Reading a minibinder's interface with a GntR-type protein

The surface this binder covers is a patch of helices and loops on an HTH gntR-type domain-containing protein from Pseudonocardiaceae. At its center lie a leucine and an isoleucine, ringed by charged side chains and exposed backbone. The binder, a 77-residue minibinder, meets it with its third and fourth helices and the loop between them.

Target sequence: MAPRGTYRTIADELRRLIERGELSPGEMVPSELALSEQHQVARGTVRSALALLVDEGLIEVVAGQGRRVVGAASPVPTTAYERIAGDLLRRIEAGEFGPDDVLPSEATLMADHAVSRNTVRRAYQRLVDIGAVVVRQGAGAYTSPR

Starting binder: SDEDFEFFLRKVEEAAREEGYADLLEDEEFRRYLRFRIRRLVARHAPLIPLLRANAERYKRFWLRRGVRRWRRRKAQ

This is the structural model for those sequences.
């Protein structure tokens, strides 16, 4: 692994470009190869710098294309798991589930929405990520404590 | 949107003061990190934003605590 200061320097430069608007939301960050050549460092060092920015939420991985700056206004349709997560969140906030009520099982949601188990798991992962749901291992999913 | 961003940023800063992290709000590096995490929150959860706004008092501490934990982990590396 490259020295911490070197990959942090690359990350700081890219962060500054993003903050100044020189890399705009939705814009692709230069490739690993381009950055490696520009900064005269190994690709592993560049990967470490980019990973830091991904973890900070400034850029995101786009499968098959590289990384782009987060925040682009994009007309991306709401996915099935986003609709399921929204439906569950509305029901949770409306008080449909008490603190000891188990939330619908994966099997129930699969049947109700005609979707795969992976889709249901992603919907629940979204609710966990925002803080609305906790999973009690071996017991199921429940609303988060108030 | 910029209005959503400002709303959630305000809520998380409020939580920081309530939870004893007011000193972190003075740290420019942390403030920059927090702003970009909030932009990601808005971008990733766009379909849920109206519900999250309506219930932000319930979630603001969760968002703060997770952000602080991740920031501290990054600083430790």
């Amino acid at each position: 692994m490259a020295p911490r200061g070197t990959y942090r320097t690359i990350a700081d430069e890219l962060r500054r470009l993003i903050e100044r608007g020189e890399l705009s939301p939705g814009e692709m960050v230069p490739s690993e190869l381009a950055l490696s050549e520009q900064h005269q460092v190994a690709r592993g060092t560049v990967r470490s710098a980019l990973a830091l920015l991904v973890d900070e939420g400034l850029i995101e991985v786009v499968a098959g294309q590289g990384r782009r700056v987060v925040g682009a206004a994009s007309p991306v349709p709401t996915t099935a798991y986003e609709r399921i997560a929204g439906d569950l969140l509305r029901r949770i906030e409306a008080g449909e589930f008490g603190p000891d009520d188990v939330l619908p099982s994966e099997a129930t949601l699969m049947a109700d929405h005609a979707v795969s188990r992976n889709t249901v798991r992603r919907a629940y992962q979204r609710l966990v990520d925002i803080g609305a749901v906790v999973v009690r291992q071996g017991a199921g999913a429940y609303t988060s404590p108030r | 949107s910029d209005e959503d961003f400002e709303f959630f940023l305000r809520k998380v800063e409020e939580a920081a003061r309530e939870e004893g992290y007011a000193d972190l709000l003075e740290d420019e590096e942390f403030r920059r990190y927090l702003r970009f995490r909030i932009r990601r929150l808005v971008a990733r959860h766009a379909p849920l934003i109206p519900l999250l706004r309506a219930n932000a008092e319930r979630y603001k501490r969760f968002w703060l605590r997770r952000g602080v934990r991740r920031w501290r982990r990054r600083k430790a590396q």

At the start, the binder's L48, L51 and L52 rest against the target's L89 and I130. Binder R58 and Y59 hold target E93, while binder H45 and R66 hold target D129. All structures and outcomes are computed rather than measured, with each effect derived by comparing predicted interfaces. Every substitution is made in the parent, meaning the best binder so far.

1. Are N55R and R74A worth making together? Probably not; binding is predicted to fall. In the parent, loop residue N55 lies against target E93, and R74 in helix 4 has no lasting contact. An arginine beside a glutamate looks attractive, but this design cannot be placed reliably on the target. Either substitution could be responsible.

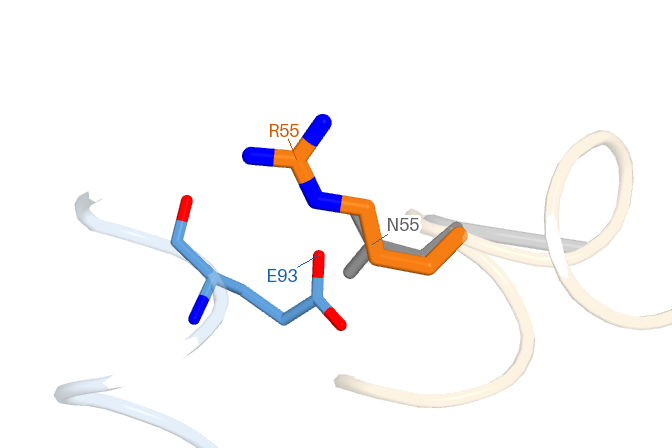
N55R beside target E93, overlaid on the parent's pose, with the old side chain gray, the new one orange and target residues blue. Here and below, any dashes link polar atoms that lie close in one sampled model; the description keeps to bonds found in a majority of the models.

2. Do R32N and R74S leave the binder better or worse than the parent? Neither; predicted binding looks about equal. Neither arginine holds the target steadily. Afterward the binder sits a little differently, N32 in helix 3 grazes target Q38, and S74 stays free. Both charges appear dispensable here.

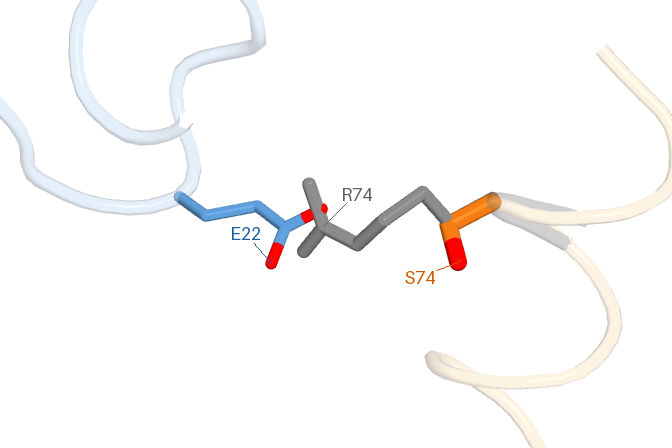
R74S near target E22, with the old binder overlaid on the new pose.

3. Does R40Q strengthen, weaken or preserve binding? It preserves it, by this estimate. R40 in helix 3 only brushes target G57 and V70, and the shorter, neutral glutamine makes no steady contact. There seems to be little to lose in this parent.

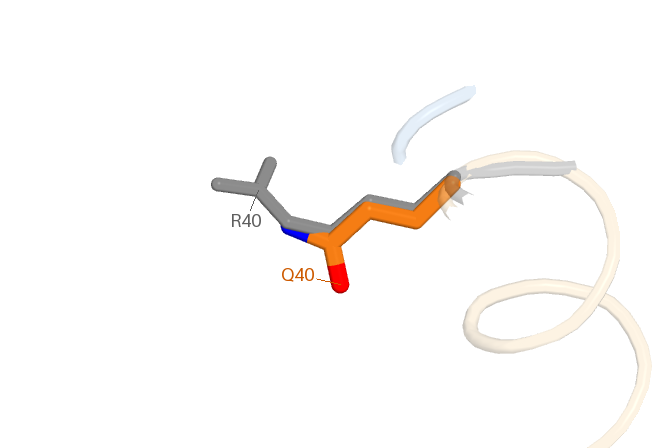
R40Q, with no target residue close enough to be drawn.

4. How does A43L fare against the parent? It fares about equally in the prediction. Neither alanine nor leucine at this helix 3 position keeps a contact with the target. A larger nonpolar side chain presumably helps only if it finds a surface to cover.

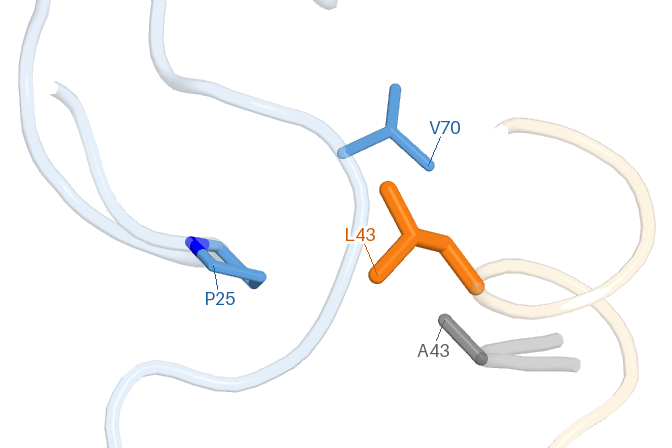
A43L near target P25 and V70.

5. Do H45F and L51F make this a better binder? No, a far worse one is predicted. In helix 3 of the parent, H45 lies against target R126 and I130 and hydrogen bonds to D129, while L51 covers target L89 and R90. The design has no dependable bound position. Phenylalanine cannot make histidine's hydrogen bond and may be too bulky at 51, but the two effects cannot be separated.

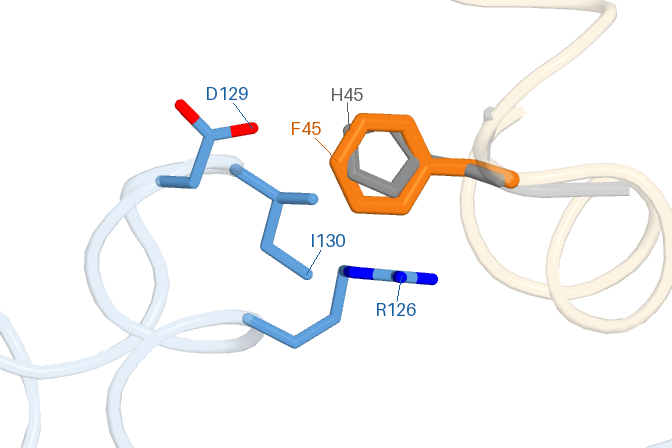
H45F among target R126, D129 and I130, overlaid on the parent's pose.

6. Is the pair A43S and R58K worthwhile? Not for binding; no change is expected. Position 43 remains out of contact. In helix 4, lysine keeps the salt bridge that R58 makes with target E93, and it rests against target R146, a like charge already near the arginine. The binder shifts, but either positive side chain seems to serve.

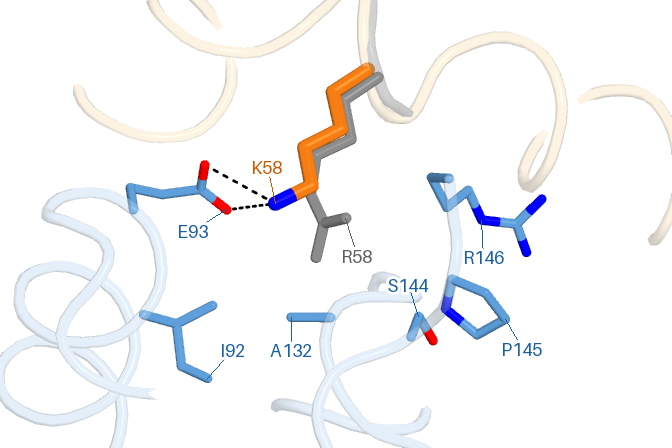
R58K near target E93, S144 and R146.

7. Is binding better or worse with L51I and K60A? Better, the model predicts. I51 keeps leucine's contacts with target L89 and R90 and adds G86, while position 60 in helix 4 stays out of contact. Elsewhere, binder H45 gains a hydrogen bond to target R126 and binder L48 reaches target I130, though binder Y59 leaves target G131. Isoleucine's branching may fit this surface better, but K60A could also contribute. Both substitutions are carried forward.

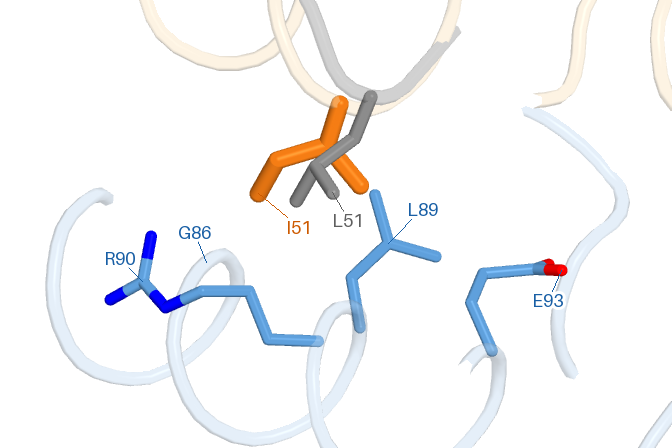
L51I against target G86, L89, R90 and E93.

8. In this new parent, does R40Q strengthen, weaken or preserve binding? It weakens it greatly, by this estimate. R40 has no steady target contact here, yet with glutamine the model finds no convincing way to seat the binder. The contacts do not explain this. A substitution tolerated in one parent need not be tolerated in another.

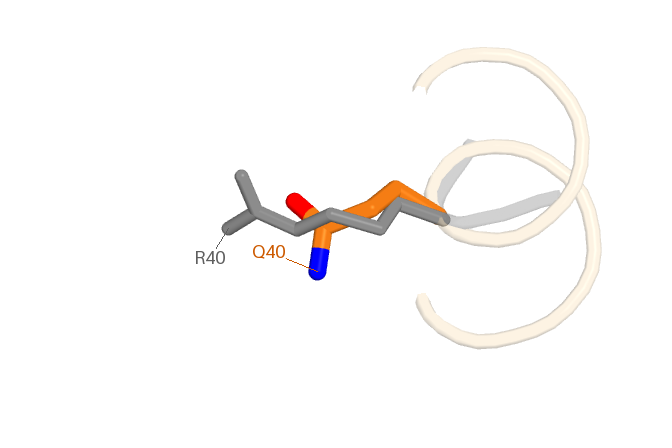
R40Q overlaid on the parent's pose, with no target residue near enough to show.

9. How does a design with R58K and Y59K compare? It fares far worse in the prediction. In the parent, R58 forms a salt bridge with target E93 and a hydrogen bond to the backbone of S144. Y59 hydrogen bonds to target E93 and lies against it and A132. With two lysines, the binder's placement becomes uncertain. Design 6 tolerates R58K, so suspicion falls on losing the tyrosine's ring and hydroxyl, although that design has a different parent.

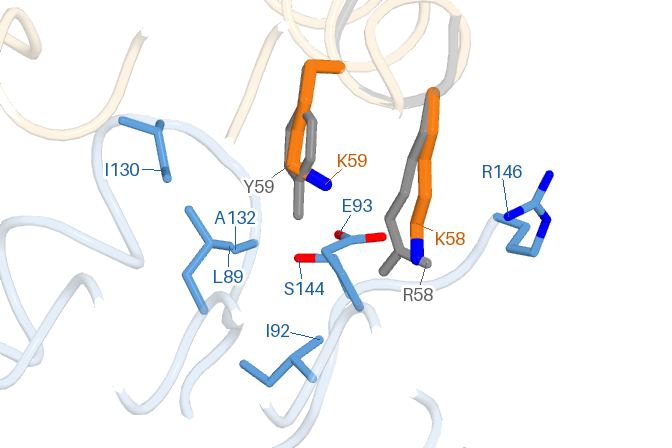
R58K and Y59K near target E93, A132, S144 and R146, overlaid on the parent's pose.

10. Does combining L52N with R66Q improve the binder? No, it is predicted to be much worse. L52 in helix 3 lightly touches target L89 and I130, and R66 in helix 4 hydrogen bonds to the backbone of target V128 and D129. No trustworthy complex emerges. The pair puts a polar group beside a nonpolar patch and removes a positive charge, and either could hurt.

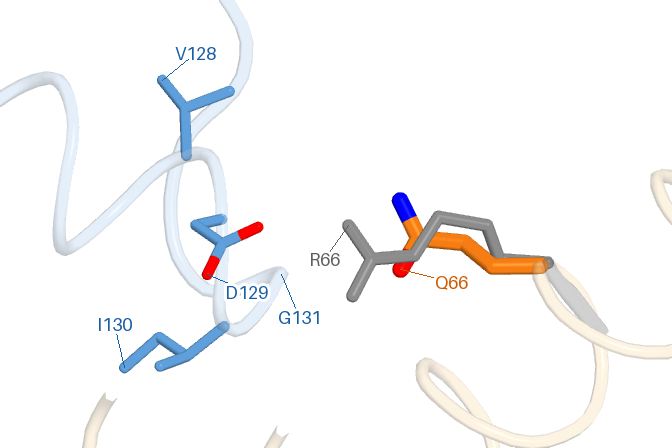
R66Q near target V128, D129, I130 and G131, overlaid on the parent's pose.

11. Is R66Q worth making alone? Probably not; binding is predicted to fall steeply. Again the binder has no reliable placement, so this substitution suffices for the loss, and the effect of L52N remains unknown. Glutamine can donate hydrogen bonds, but it may lack the reach or charge to engage the backbone at target V128 and D129.

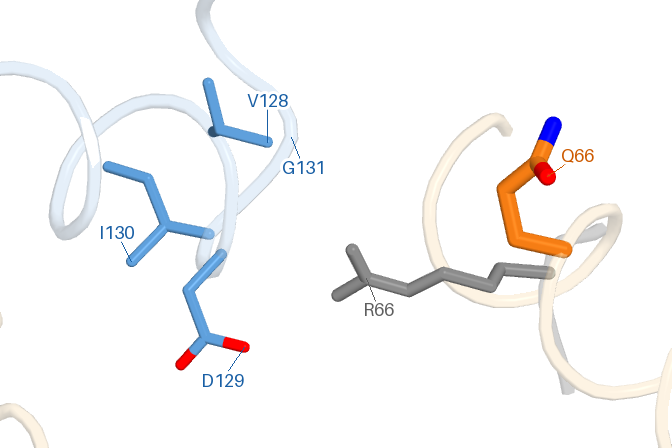
R66Q alone beside target V128 and D129, overlaid on the parent's pose.

12. Do R40Q and L48F leave binding better or worse? Better, according to the model. Position 40 still has no steady contact. F48 in helix 3 keeps leucine's contacts with target L89, R126 and I130 and extends to E82, A85 and G86. As the binder shifts, its P47, I51 and Y59 gain target V76, E93 and I130 respectively, while H45 loses its hydrogen bond to target R126. Since R40Q alone is predicted to harm this same parent, the gain points to F48, whose ring probably fills space left by the small alanine and glycine. Both substitutions are carried forward.

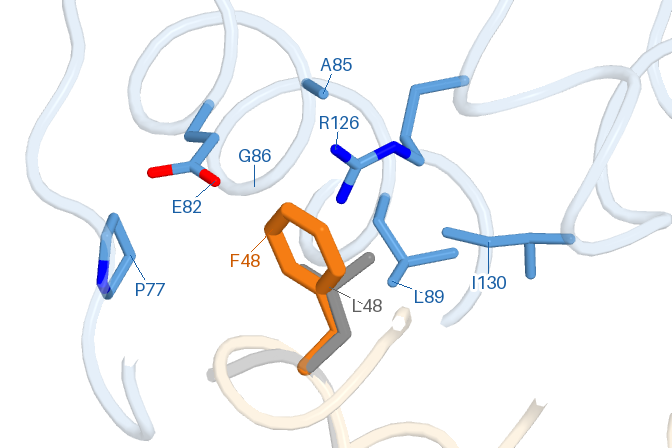
L48F among target E82, A85, G86, L89, R126 and I130, with the old binder overlaid on the new pose.

13. Do F36G and P47F strengthen, weaken or preserve binding? They weaken it sharply, by this estimate. In helix 3, F36 has no steady contact in the parent, and G36 only grazes target E56. F47 keeps proline's contacts with target V76 and P77 and adds P75, E82 and G86. However, the binder moves, its F48 loses target E82 and its Y59 loses target I130. The new ring may displace its neighbor, or glycine may loosen the helix. More contacts at one position do not guarantee a better interface.

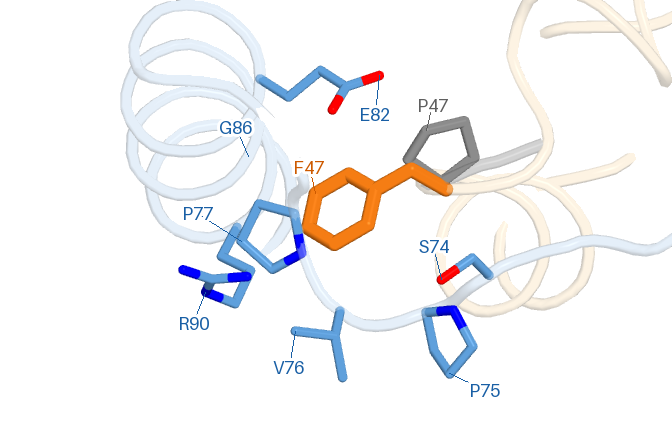
P47F near target P75, V76, P77, E82 and G86, with the old binder overlaid on the new pose.

14. How does F62I fare against the parent? It fares better in the prediction. F62 in helix 4 covers target I130 and G131, whereas I62 touches only G131. Binder L52 and Y59 also lose contact with target I130 and G131 respectively, but binder R66 gains a hydrogen bond to the backbone of target V128. The smaller side chain may let helix 4 settle more comfortably. F62I is carried forward.

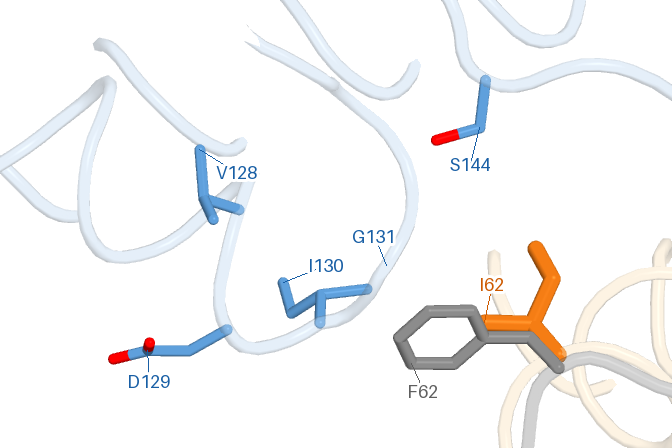
F62I near target V128, I130 and G131.

15. Do A46P and I51E make a better binder? No, a much worse one is expected. A46 skims target A73, S74 and P75, while P46 only skims E82. E51 still touches target L89 and R90 and forms a salt bridge with R90, but loses isoleucine's contact with E93. The binder shifts, and its P47 leaves target V76 and P77. A charge beside leucine may cost more than the salt bridge repays, or proline may distort helix 3.

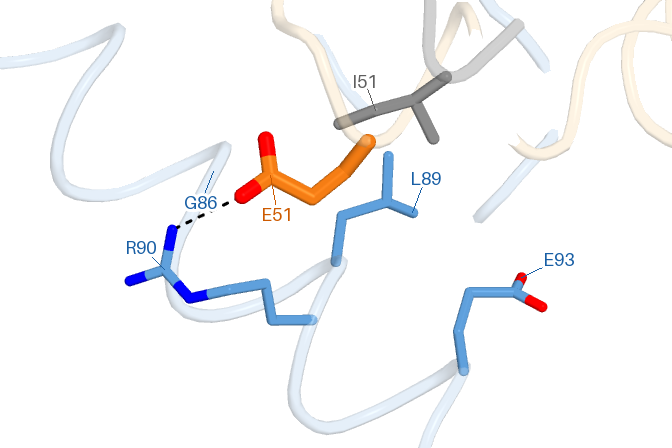
I51E near target G86, L89, R90 and E93.

16. Is Q40M worth making? Not for binding; no change is expected. Q40 now brushes target G57, L58 and V70, and methionine makes no steady contact. Elsewhere, binder R61 comes near the like-charged target R146. The extra nonpolar character apparently finds nothing to grip.

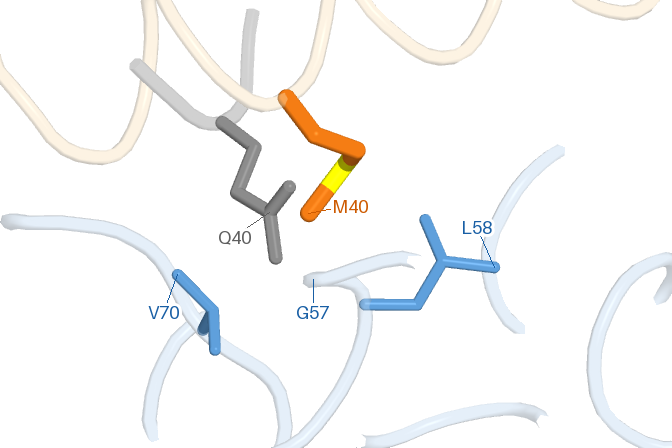
Q40M near target G57, L58 and V70.

17. Does R66K leave binding better or worse? Neither; predicted binding looks about equal. Lysine gives up arginine's hydrogen bonds to the backbone of target V128 and D129 and only grazes D129. Set beside R66Q, this suggests that a long, positive side chain matters more than those particular bonds, though the parents differ.

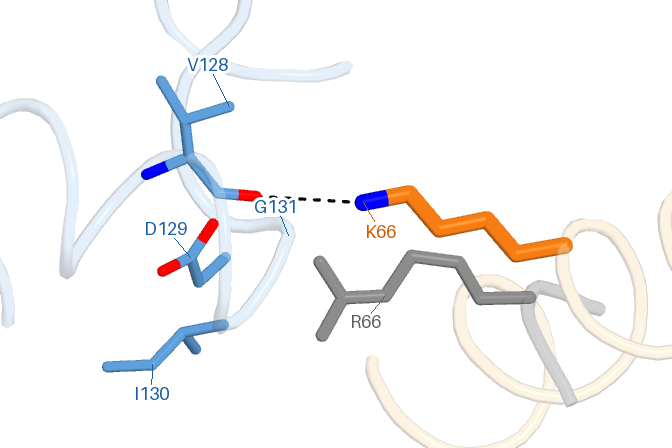
R66K near target V128, D129, I130 and G131.

The best binder overall is design 14, carrying R40Q, L48F, L51I, K60A and F62I. It has a confidently modelled interface and is predicted to bind far better than the starting binder.

Final binder: SDEDFEFFLRKVEEAAREEGYADLLEDEEFRRYLRFRIRQLVARHAPFIPILRANAERYARIWLRRGVRRWRRRKAQ

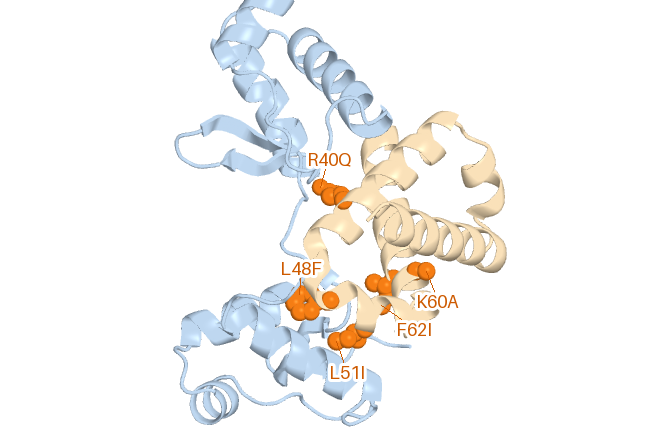
The final complex, with the target pale blue, the binder pale orange and side chains that differ from the start as orange spheres.

For this target, the predictions favor nonpolar packing at the center and polar contacts at the rim. On helix 3, they favor phenylalanine at binder position 48, spanning target A85, G86, L89 and I130, and isoleucine at 51 over target L89 and R90. The best design also keeps binder H45 against target D129 and I130, and binder P47 against target V76 and P77.

On helix 4, they favor a positive side chain at 58 and tyrosine at 59 to hold target E93, isoleucine over phenylalanine at 62, and arginine or lysine at 66 near target D129. Binder W63 adds a hydrogen bond to the backbone of target I130, though no design tests it. Position 43 tolerates change, while the response at 40 depends on the parent.

The clearest thing to avoid is glutamine at 66. The predictions also disfavor phenylalanine or glutamate at 51, lysine at 59, arginine at 55, phenylalanine at 45 or 47, and glycine at 36 or proline at 46, although each appears only alongside another substitution.